Designing a minibinder against an Alkalibacterium copper-binding protein

The target was a four-helix bundle copper-binding protein from Alkalibacterium, or possibly one domain of it, and the starting design was an 89-residue minibinder. Every structure and outcome here was computed, with a prediction rather than an experiment deciding each comparison.

Target: MTAKAEKLMDAVYACVGACNHCYEACLQEEAIDMLRACIRSNKDCADICTNVLAYKGREEFLDYDLVKLCENSCQACAKDCEEHEDMEHCQKCAKACNDCAEACHDYINA

Starting design: SDDNDELIKRLIRKNLEKLSKEEQIEFLREYIDALDDDGVDEEKLEALMEAYEEKIGEEAAIRLFVLARIFPGDYMKRIAEELIEELKQ

Predicted structure:
């Protein structure tokens, strides 16, 4: 596995964890109606990132269009989570998603 | 978004490119059938991949199997239906 692929997979792995945690934490909040976009984005982003992770050790089969899809989903998730400045799980998720989107971008353009 | 729709369509097209136009339409109809309203029928999806693996290759079959599981079934049905329409033109 190349250094570029390692950086991608590390960021994607962290993003899955942060999105899953944020998803569960959002469902426990009283203000769940305000969190609908964040909840949906967390689930979508985690699902797409998990499918990128399925290529760990087999990166020659990883399609750049799937990585671009992952980048787009992470960017959307980060934006949705950033709106909730008072919720630590949302801010952590936004940071992980921004890092993952950057790793996806770098992977495609290296 | 519309950008994602095209990315997903390109992913599907790339992995079916070794099939004839008629075979791609047949594949996509069976792909839709595996995406029923109750969720992905993984047994049908696996059988479909096994049926076409010799023609499209193992890697393409894995990619199409994984892709079918990422998104809601009704969304993927719409994408596949749009691809069938493109092929008929």
């Amino acid at each position: 596995m190349t250094a570029k692929a390692e950086k991608l997979m590390d960021a994607v792995y962290a993003c899955v964890g942060a999105c899953n945690h944020c998803y569960e934490a959002c469902l426990q909040e009283e203000a769940i109606d305000m969190l609908r976009a964040c909840i949906r984005s967390n689930k979508d982003c985690a699902d797409i990132c998990t499918n990128v992770l399925a290529y760990k050790g087999r990166e020659e089969f990883l399609d750049y269009d799937l990585v671009k899809l992952c980048e787009n989903s992470c960017q959307a998730c980060a934006k949705d989570c950033e709106e909730h400045e008072d919720m630590e799980h949302c801010q952590k998720c936004a940071k992980a998603c921004n890092d993952c989107a950057e790793a996806c971008h770098d992977y495609i353009n290296a | 978004s519309d950008d994602n729709d095209e990315l997903i369509k390109r992913l599907i097209r790339k992995n079916l490119e070794k099939l004839s136009k008629e075979e791609q339409i047949e594949f996509l109809r069976e792909y839709i059938d595996a995406l029923d309203d109750d969720g992905v029928d993984e047994e049908k999806l696996e059988a479909l991949m096994e049926a076409y693996e010799e023609k499209i290759g193992e890697e393409a079959a894995i990619r199409l199997f994984v892709l079918a599981r990422i998104f809601p079934g009704d969304y993927m049905k719409r994408i596949a239906e749009e691809l069938i329409e493109e092929l008929k033109q």

The binder met the target mainly through its first and fourth helices. On helix 1, N4, L7 and I8 gathered around target L69. N4 also hydrogen-bonded to target N72, and L7 reached target D65 and K68. Further along, binder L11 lay against target D63 and D65, while R10 formed a salt bridge with D65 and K14 with both aspartates.

On helix 4, binder E59 rested on target F61, and binder R63 hydrogen-bonded to that residue's backbone. Binder V66 and I70 touched target N51, and F71, in the following loop, covered target I48 and L69. Each design below was made from the current lead, initially this starting design, and compared with it.

Design 1. Predicted binding for the L7Q variant seemed far weaker than for the current lead. Leucine had lain against target L69 and the side chains of D65 and K68, whereas glutamine left the binder without a reliable placement. A polar amide was probably a poor replacement for that nonpolar surface.

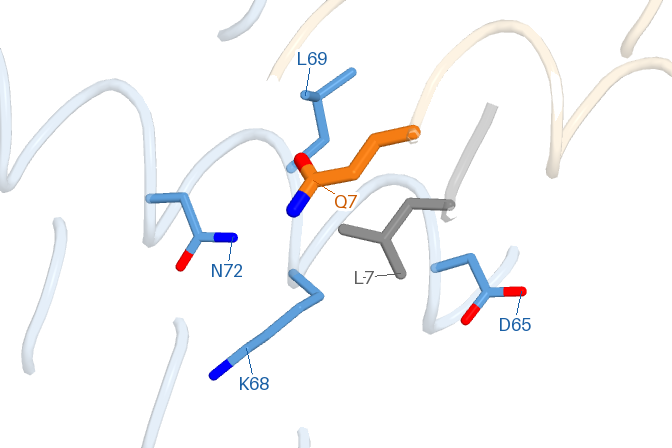
L7Q beside target D65, K68, L69 and N72, with the old side chain gray, the new one orange and target residues blue. The close-ups each come from a single predicted structure, whose polar contacts are dashed; some don't hold up in repeat predictions, and the text doesn't count them.

Design 2. Introduced into the current lead, R63W loosened predicted binding. The helix 4 arginine had donated a hydrogen bond to the backbone of target F61, and with tryptophan no dependable arrangement emerged. The rigid double ring may have been hard to accommodate there.

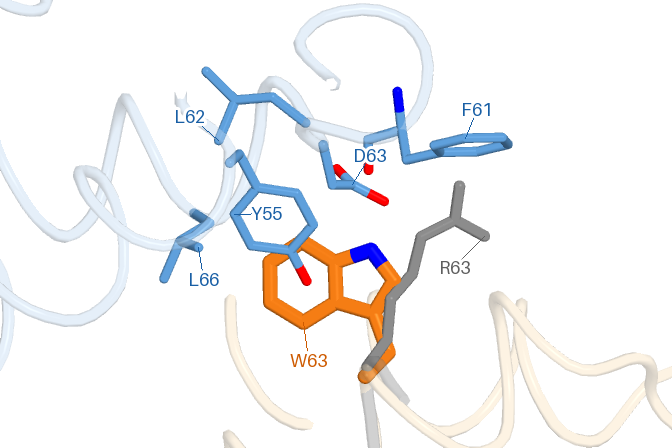
R63W laid onto the earlier design's pose, near target Y55, F61, D63 and L66.

Design 3. L7E was expected to weaken binding greatly. As with glutamine, the leucine's contacts gave way to an uncertain complex. Glutamate would bring a negative charge close to target D65 and nonpolar L69, a cost that nearby K68 apparently could not offset.

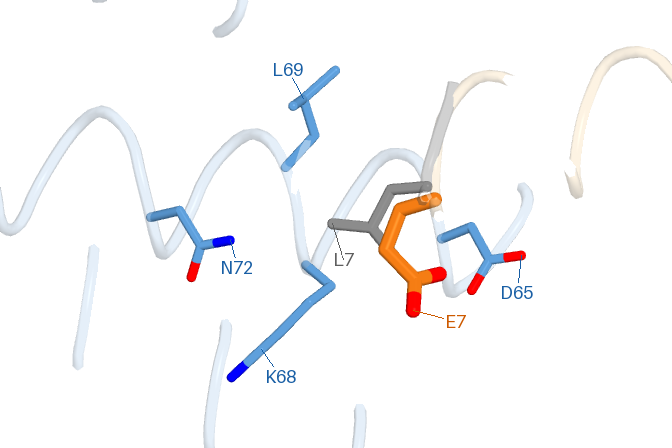
L7E laid onto the earlier design's pose, beside target D65, K68, L69 and N72.

Design 4. The N4I variant's modelled grip was much looser than before. Asparagine had both touched target L69 and hydrogen-bonded to N72, while the isoleucine variant could not be positioned with confidence. An isoleucine side chain cannot make that bond, and its branched shape may also have fitted poorly.

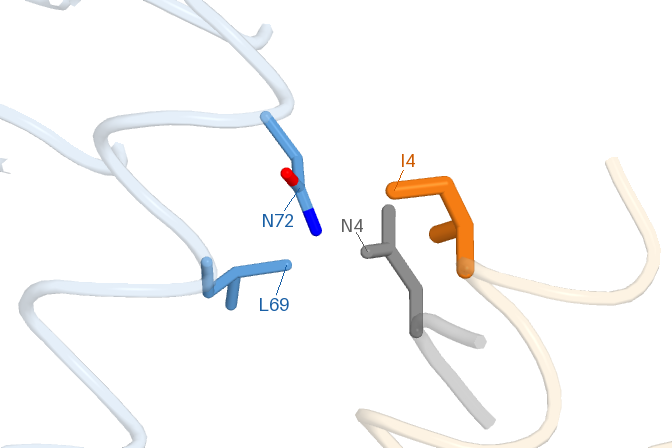
N4I with target L69 and N72.

Design 5. For F71M, predicted affinity improved over the current lead. The loop phenylalanine had touched target I48 and L69, and methionine kept only I48. Helix 4, however, gained contacts: binder I62 with target F61, V66 with target Y55, and I70 with target T50. The flexible side chain may have let that helix settle more closely. This design became the current lead.

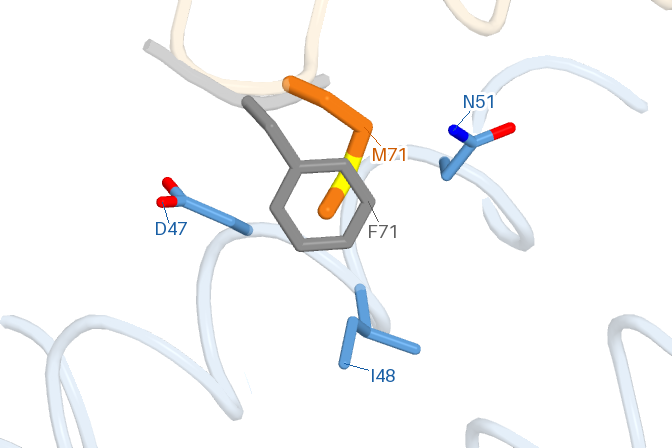
F71M near target D47, I48 and N51, with the old binder laid onto the new pose.

Design 6. L11V was probably a wash for predicted binding. In the current lead, this helix 1 leucine reached target D63, D65 and L66, but valine reached only D65. Binder R63 came to rest on target F61, while the recent contacts of binder I62 and V66 disappeared. A smaller nonpolar residue seemed tolerable, but the lead kept leucine.

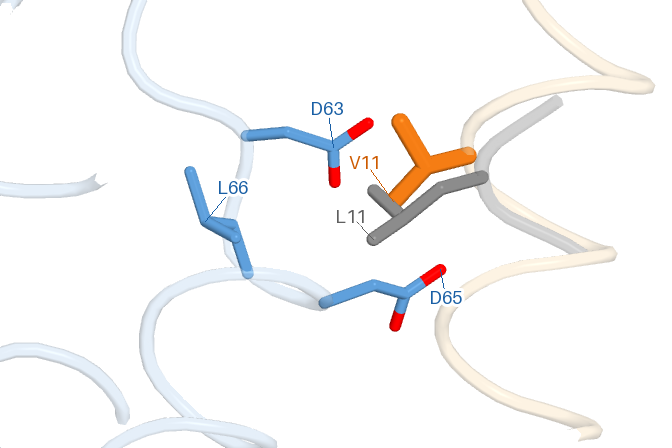
L11V with target D63, D65 and L66.

Design 7. Computed binding for N15A seemed weaker than for the current lead. This helix 1 asparagine had only grazed target D63. Alanine made no consistent contact, and the binder adopted a different pose. So marginal a contact did not readily explain the decline.

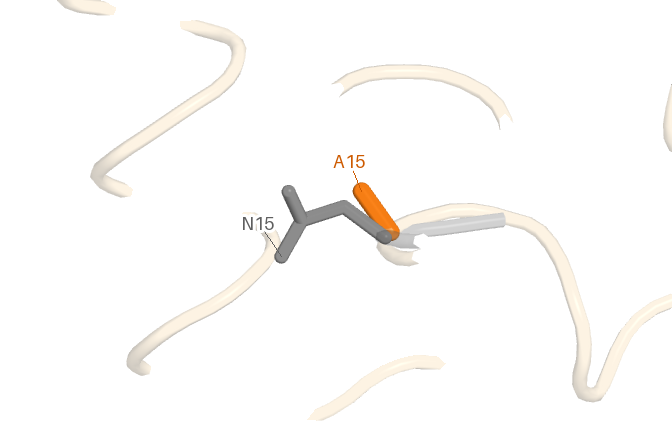
N15A with the old binder laid onto the new pose, and no target residue near enough to draw.

Design 8. Added to the current lead, N4E/L7F loosened predicted binding sharply. Both original residues had leaned on target L69, and the variant had no trustworthy docking position. A new charge and a bulky ring arrived together, so this design could not separate their effects.

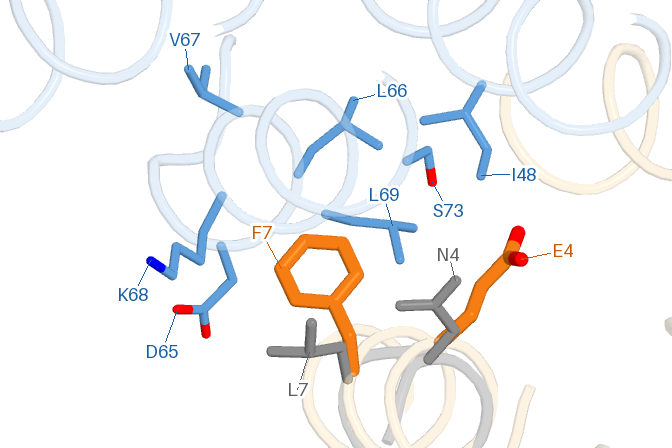
N4E/L7F laid onto the earlier design's pose, with target residues including D65, L66, K68 and L69.

Design 9. E59D/M71F was expected to weaken binding. Binder E59 had rested on target F61, which the shorter aspartate hardly reached. The restored phenylalanine touched target L69, where methionine had touched I48. The binder shifted, parting its L7 and I8 from target L69 and its L11 from target L66. The decline agreed with the earlier preference for methionine, although aspartate may have contributed.

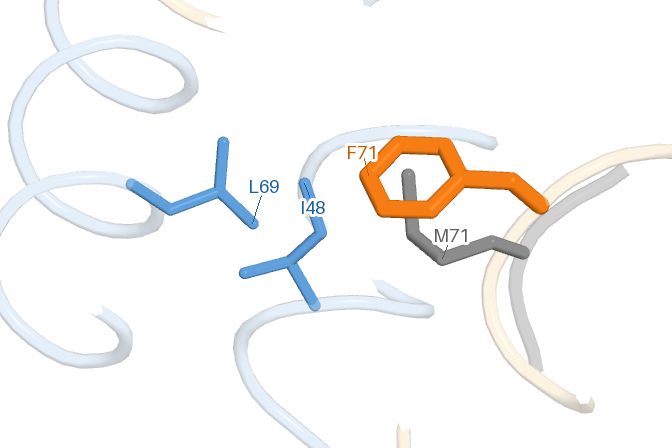
M71F near target I48 and L69, with the old binder laid onto the new pose.

Design 10. With N4H/E58D, the modelled grip was far looser than before. Binder N4 had contacted target L69, while binder E58 on helix 4 had only brushed target F61. The variant yielded no credible binding geometry. Given the N4I result, histidine was the likelier cause, but it was not tested alone.

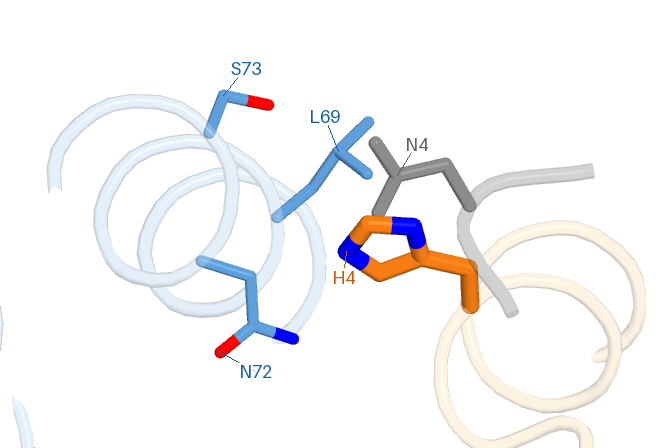
N4H with target L69, N72 and S73.

Design 11. Predicted affinity for E59Y declined from the current lead. Tyrosine lay against target F61 just as glutamate had, so the contacts did not explain the loss. Pairing one aromatic ring with another was no guarantee of a gain.

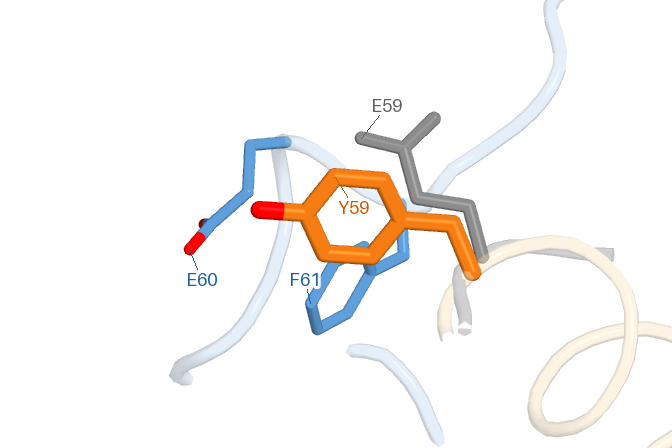
E59Y with target E60 and F61.

Design 12. D3E/I62K was a probable improvement in modelled binding. Binder D3 had made no lasting contact, whereas the longer glutamate just reached target K68 and N72. Binder I62 had touched target F61, and lysine instead sat near target R58, normally an unfavorable pairing of like charges. Binder E59 gained a salt bridge with R58, while binder V66 lost target Y55 and I70 lost target T50. The new polar contacts may have outweighed these costs, but neither substitution could be credited alone. Both joined M71 in the current lead.

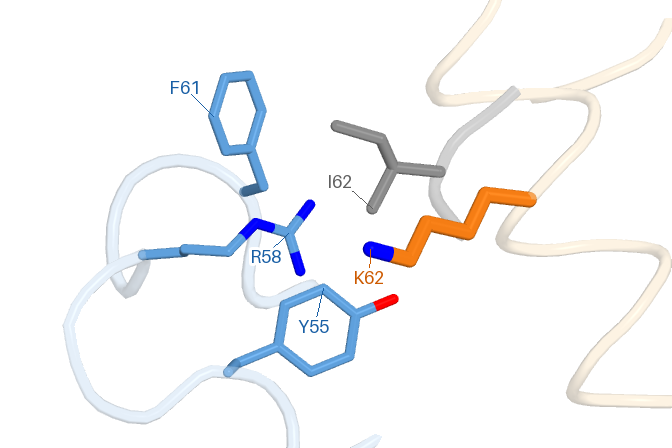
I62K with target Y55, R58 and F61.

Design 13. Predicted binding for I70M seemed stronger than for the current lead. Near the end of helix 4, isoleucine had touched only target N51. Methionine kept that contact and added target I48 and L66, suggesting that its longer, unbranched chain could reach a nonpolar patch that isoleucine missed. It was carried forward in the current lead.

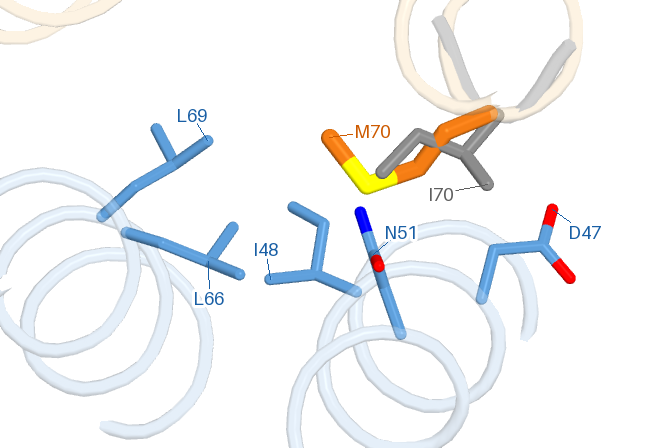
I70M with target D47, I48, N51, L66 and L69.

Design 14. Placed alone in the current lead, L7F greatly loosened predicted binding. The ring kept leucine's contacts with target D65 and K68 but lost L69. The binder moved, breaking the hydrogen bonds from its E3 and N4 to target N72 and separating N4 from L69. New contacts, including binder L11 with target L69 and a salt bridge from binder E42 to target R40, did not compensate. Phenylalanine was probably too bulky for the original seating.

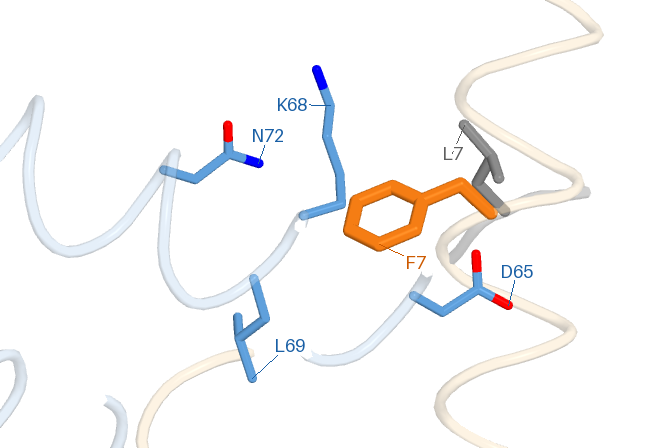
L7F near target D65, K68, L69 and N72, with the old binder laid onto the new pose.

Design 15. R63L was expected to leave binding about as it was. Leucine gave up arginine's hydrogen bond to the target F61 backbone and only skimmed target Y55, while binder M70 lost target L66. That bond therefore looked dispensable, making tryptophan's bulk the likelier problem in design 2. The current lead kept arginine.

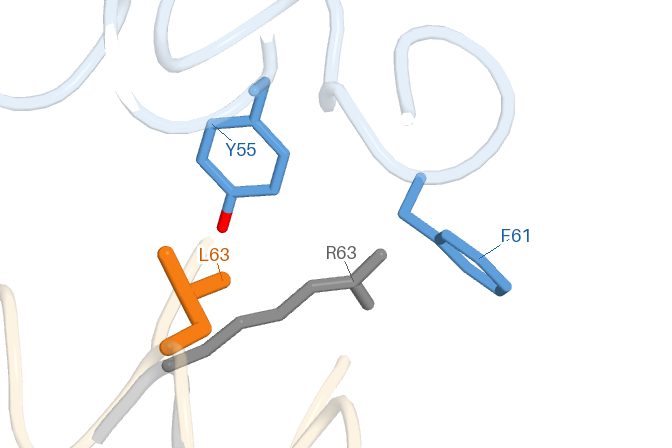
R63L with target Y55 and F61.

Design 16. The L7Y variant's computed grip was much looser than before. Tyrosine retained leucine's contacts with target D65, K68 and L69 and added a hydrogen bond to D65, but the pose shifted. Binder R63 gained salt bridges with target D63 and D65, and M70 reached target L69. Meanwhile, binder E3 lost its bond to target N72, R10 its bridge to D65, and L11 its contact with D63. Again, a ring seemed to unseat helix 1.

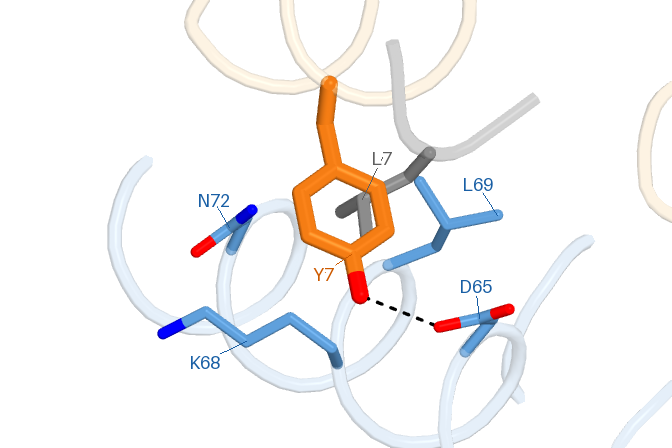
L7Y with target D65, K68, L69 and N72.

Design 17. For L11Y/E59L, predicted affinity fell far below the current lead. Tyrosine kept leucine's contact with target D63 but lost D65. Leucine at binder position 59 still touched target F61 but could not form glutamate's salt bridge with target R58. Binder M70 also lost target L66. Either substitution, or both, could have been responsible.

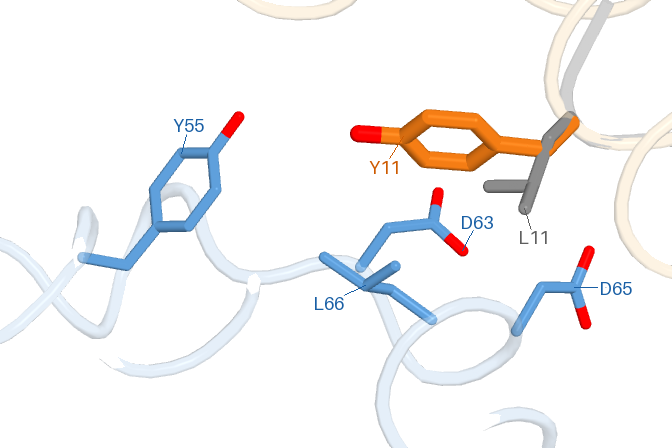
L11Y with target Y55, D63, D65 and L66.

Design 18. L11T was a probable impairment of modelled binding, and a large one. Leucine had sat against target D63 and D65, which threonine scarcely touched. Similarly sized valine had been tolerated in an earlier lead, so the added polarity seemed a better explanation than size alone.

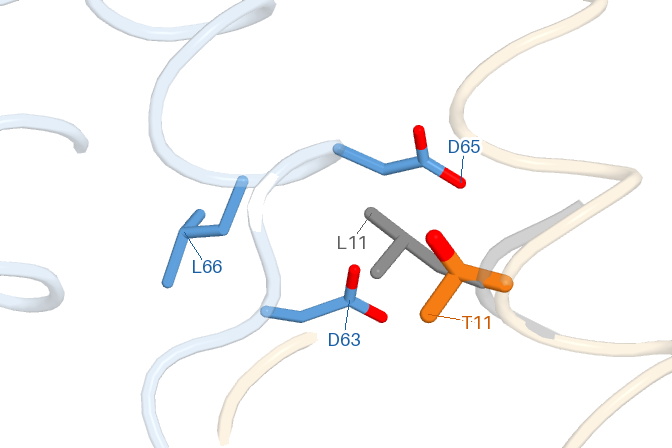
L11T with target D63, D65 and L66.

The best design overall was design 13, carrying D3E/I62K/I70M/F71M. It was predicted to bind far better than the starting design, with a confidently modelled interface.

Final design: SDENDELIKRLIRKNLEKLSKEEQIEFLREYIDALDDDGVDEEKLEALMEAYEEKIGEEAAKRLFVLARMMPGDYMKRIAEELIEELKQ

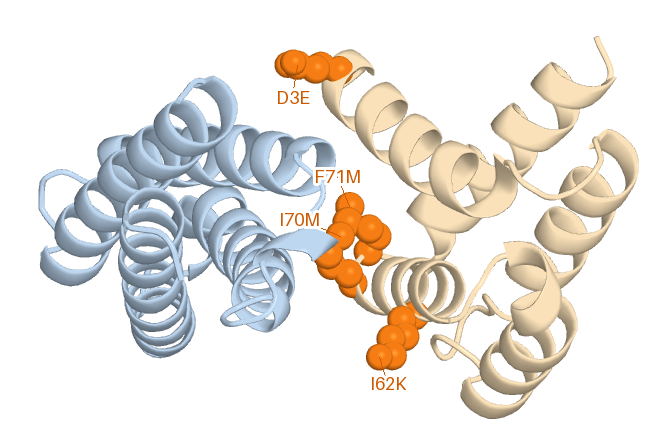
The final complex, with the target pale blue, the binder pale orange and side chains that differ from the start as orange spheres.

For this target, the predictions favored preserving the fit of helix 1 around target L69. That meant leucine at binder position 7, where both polar and aromatic replacements fared badly, and asparagine at position 4, within hydrogen-bonding reach of target N72. Position 11 suited a modest nonpolar residue, leucine or valine, and N15 was better kept than trimmed. Binder I8 on target L69, and the salt bridges from R10 and K14 to the target's aspartates, were present in the final design but never varied.

Around helix 4, the predictions favored flexible methionines at binder positions 70 and 71, with M70 reaching target I48, N51 and L66. They also favored keeping binder E59 beside target R58 and F61, and supported E3 and K62 only as a pair. Binder position 63 accepted arginine or leucine. The main things to avoid were large rings at binder positions 7, 59 and 63, polar replacements for the helix 1 leucines at 7 and 11, and extra contacts bought by displacing that helix.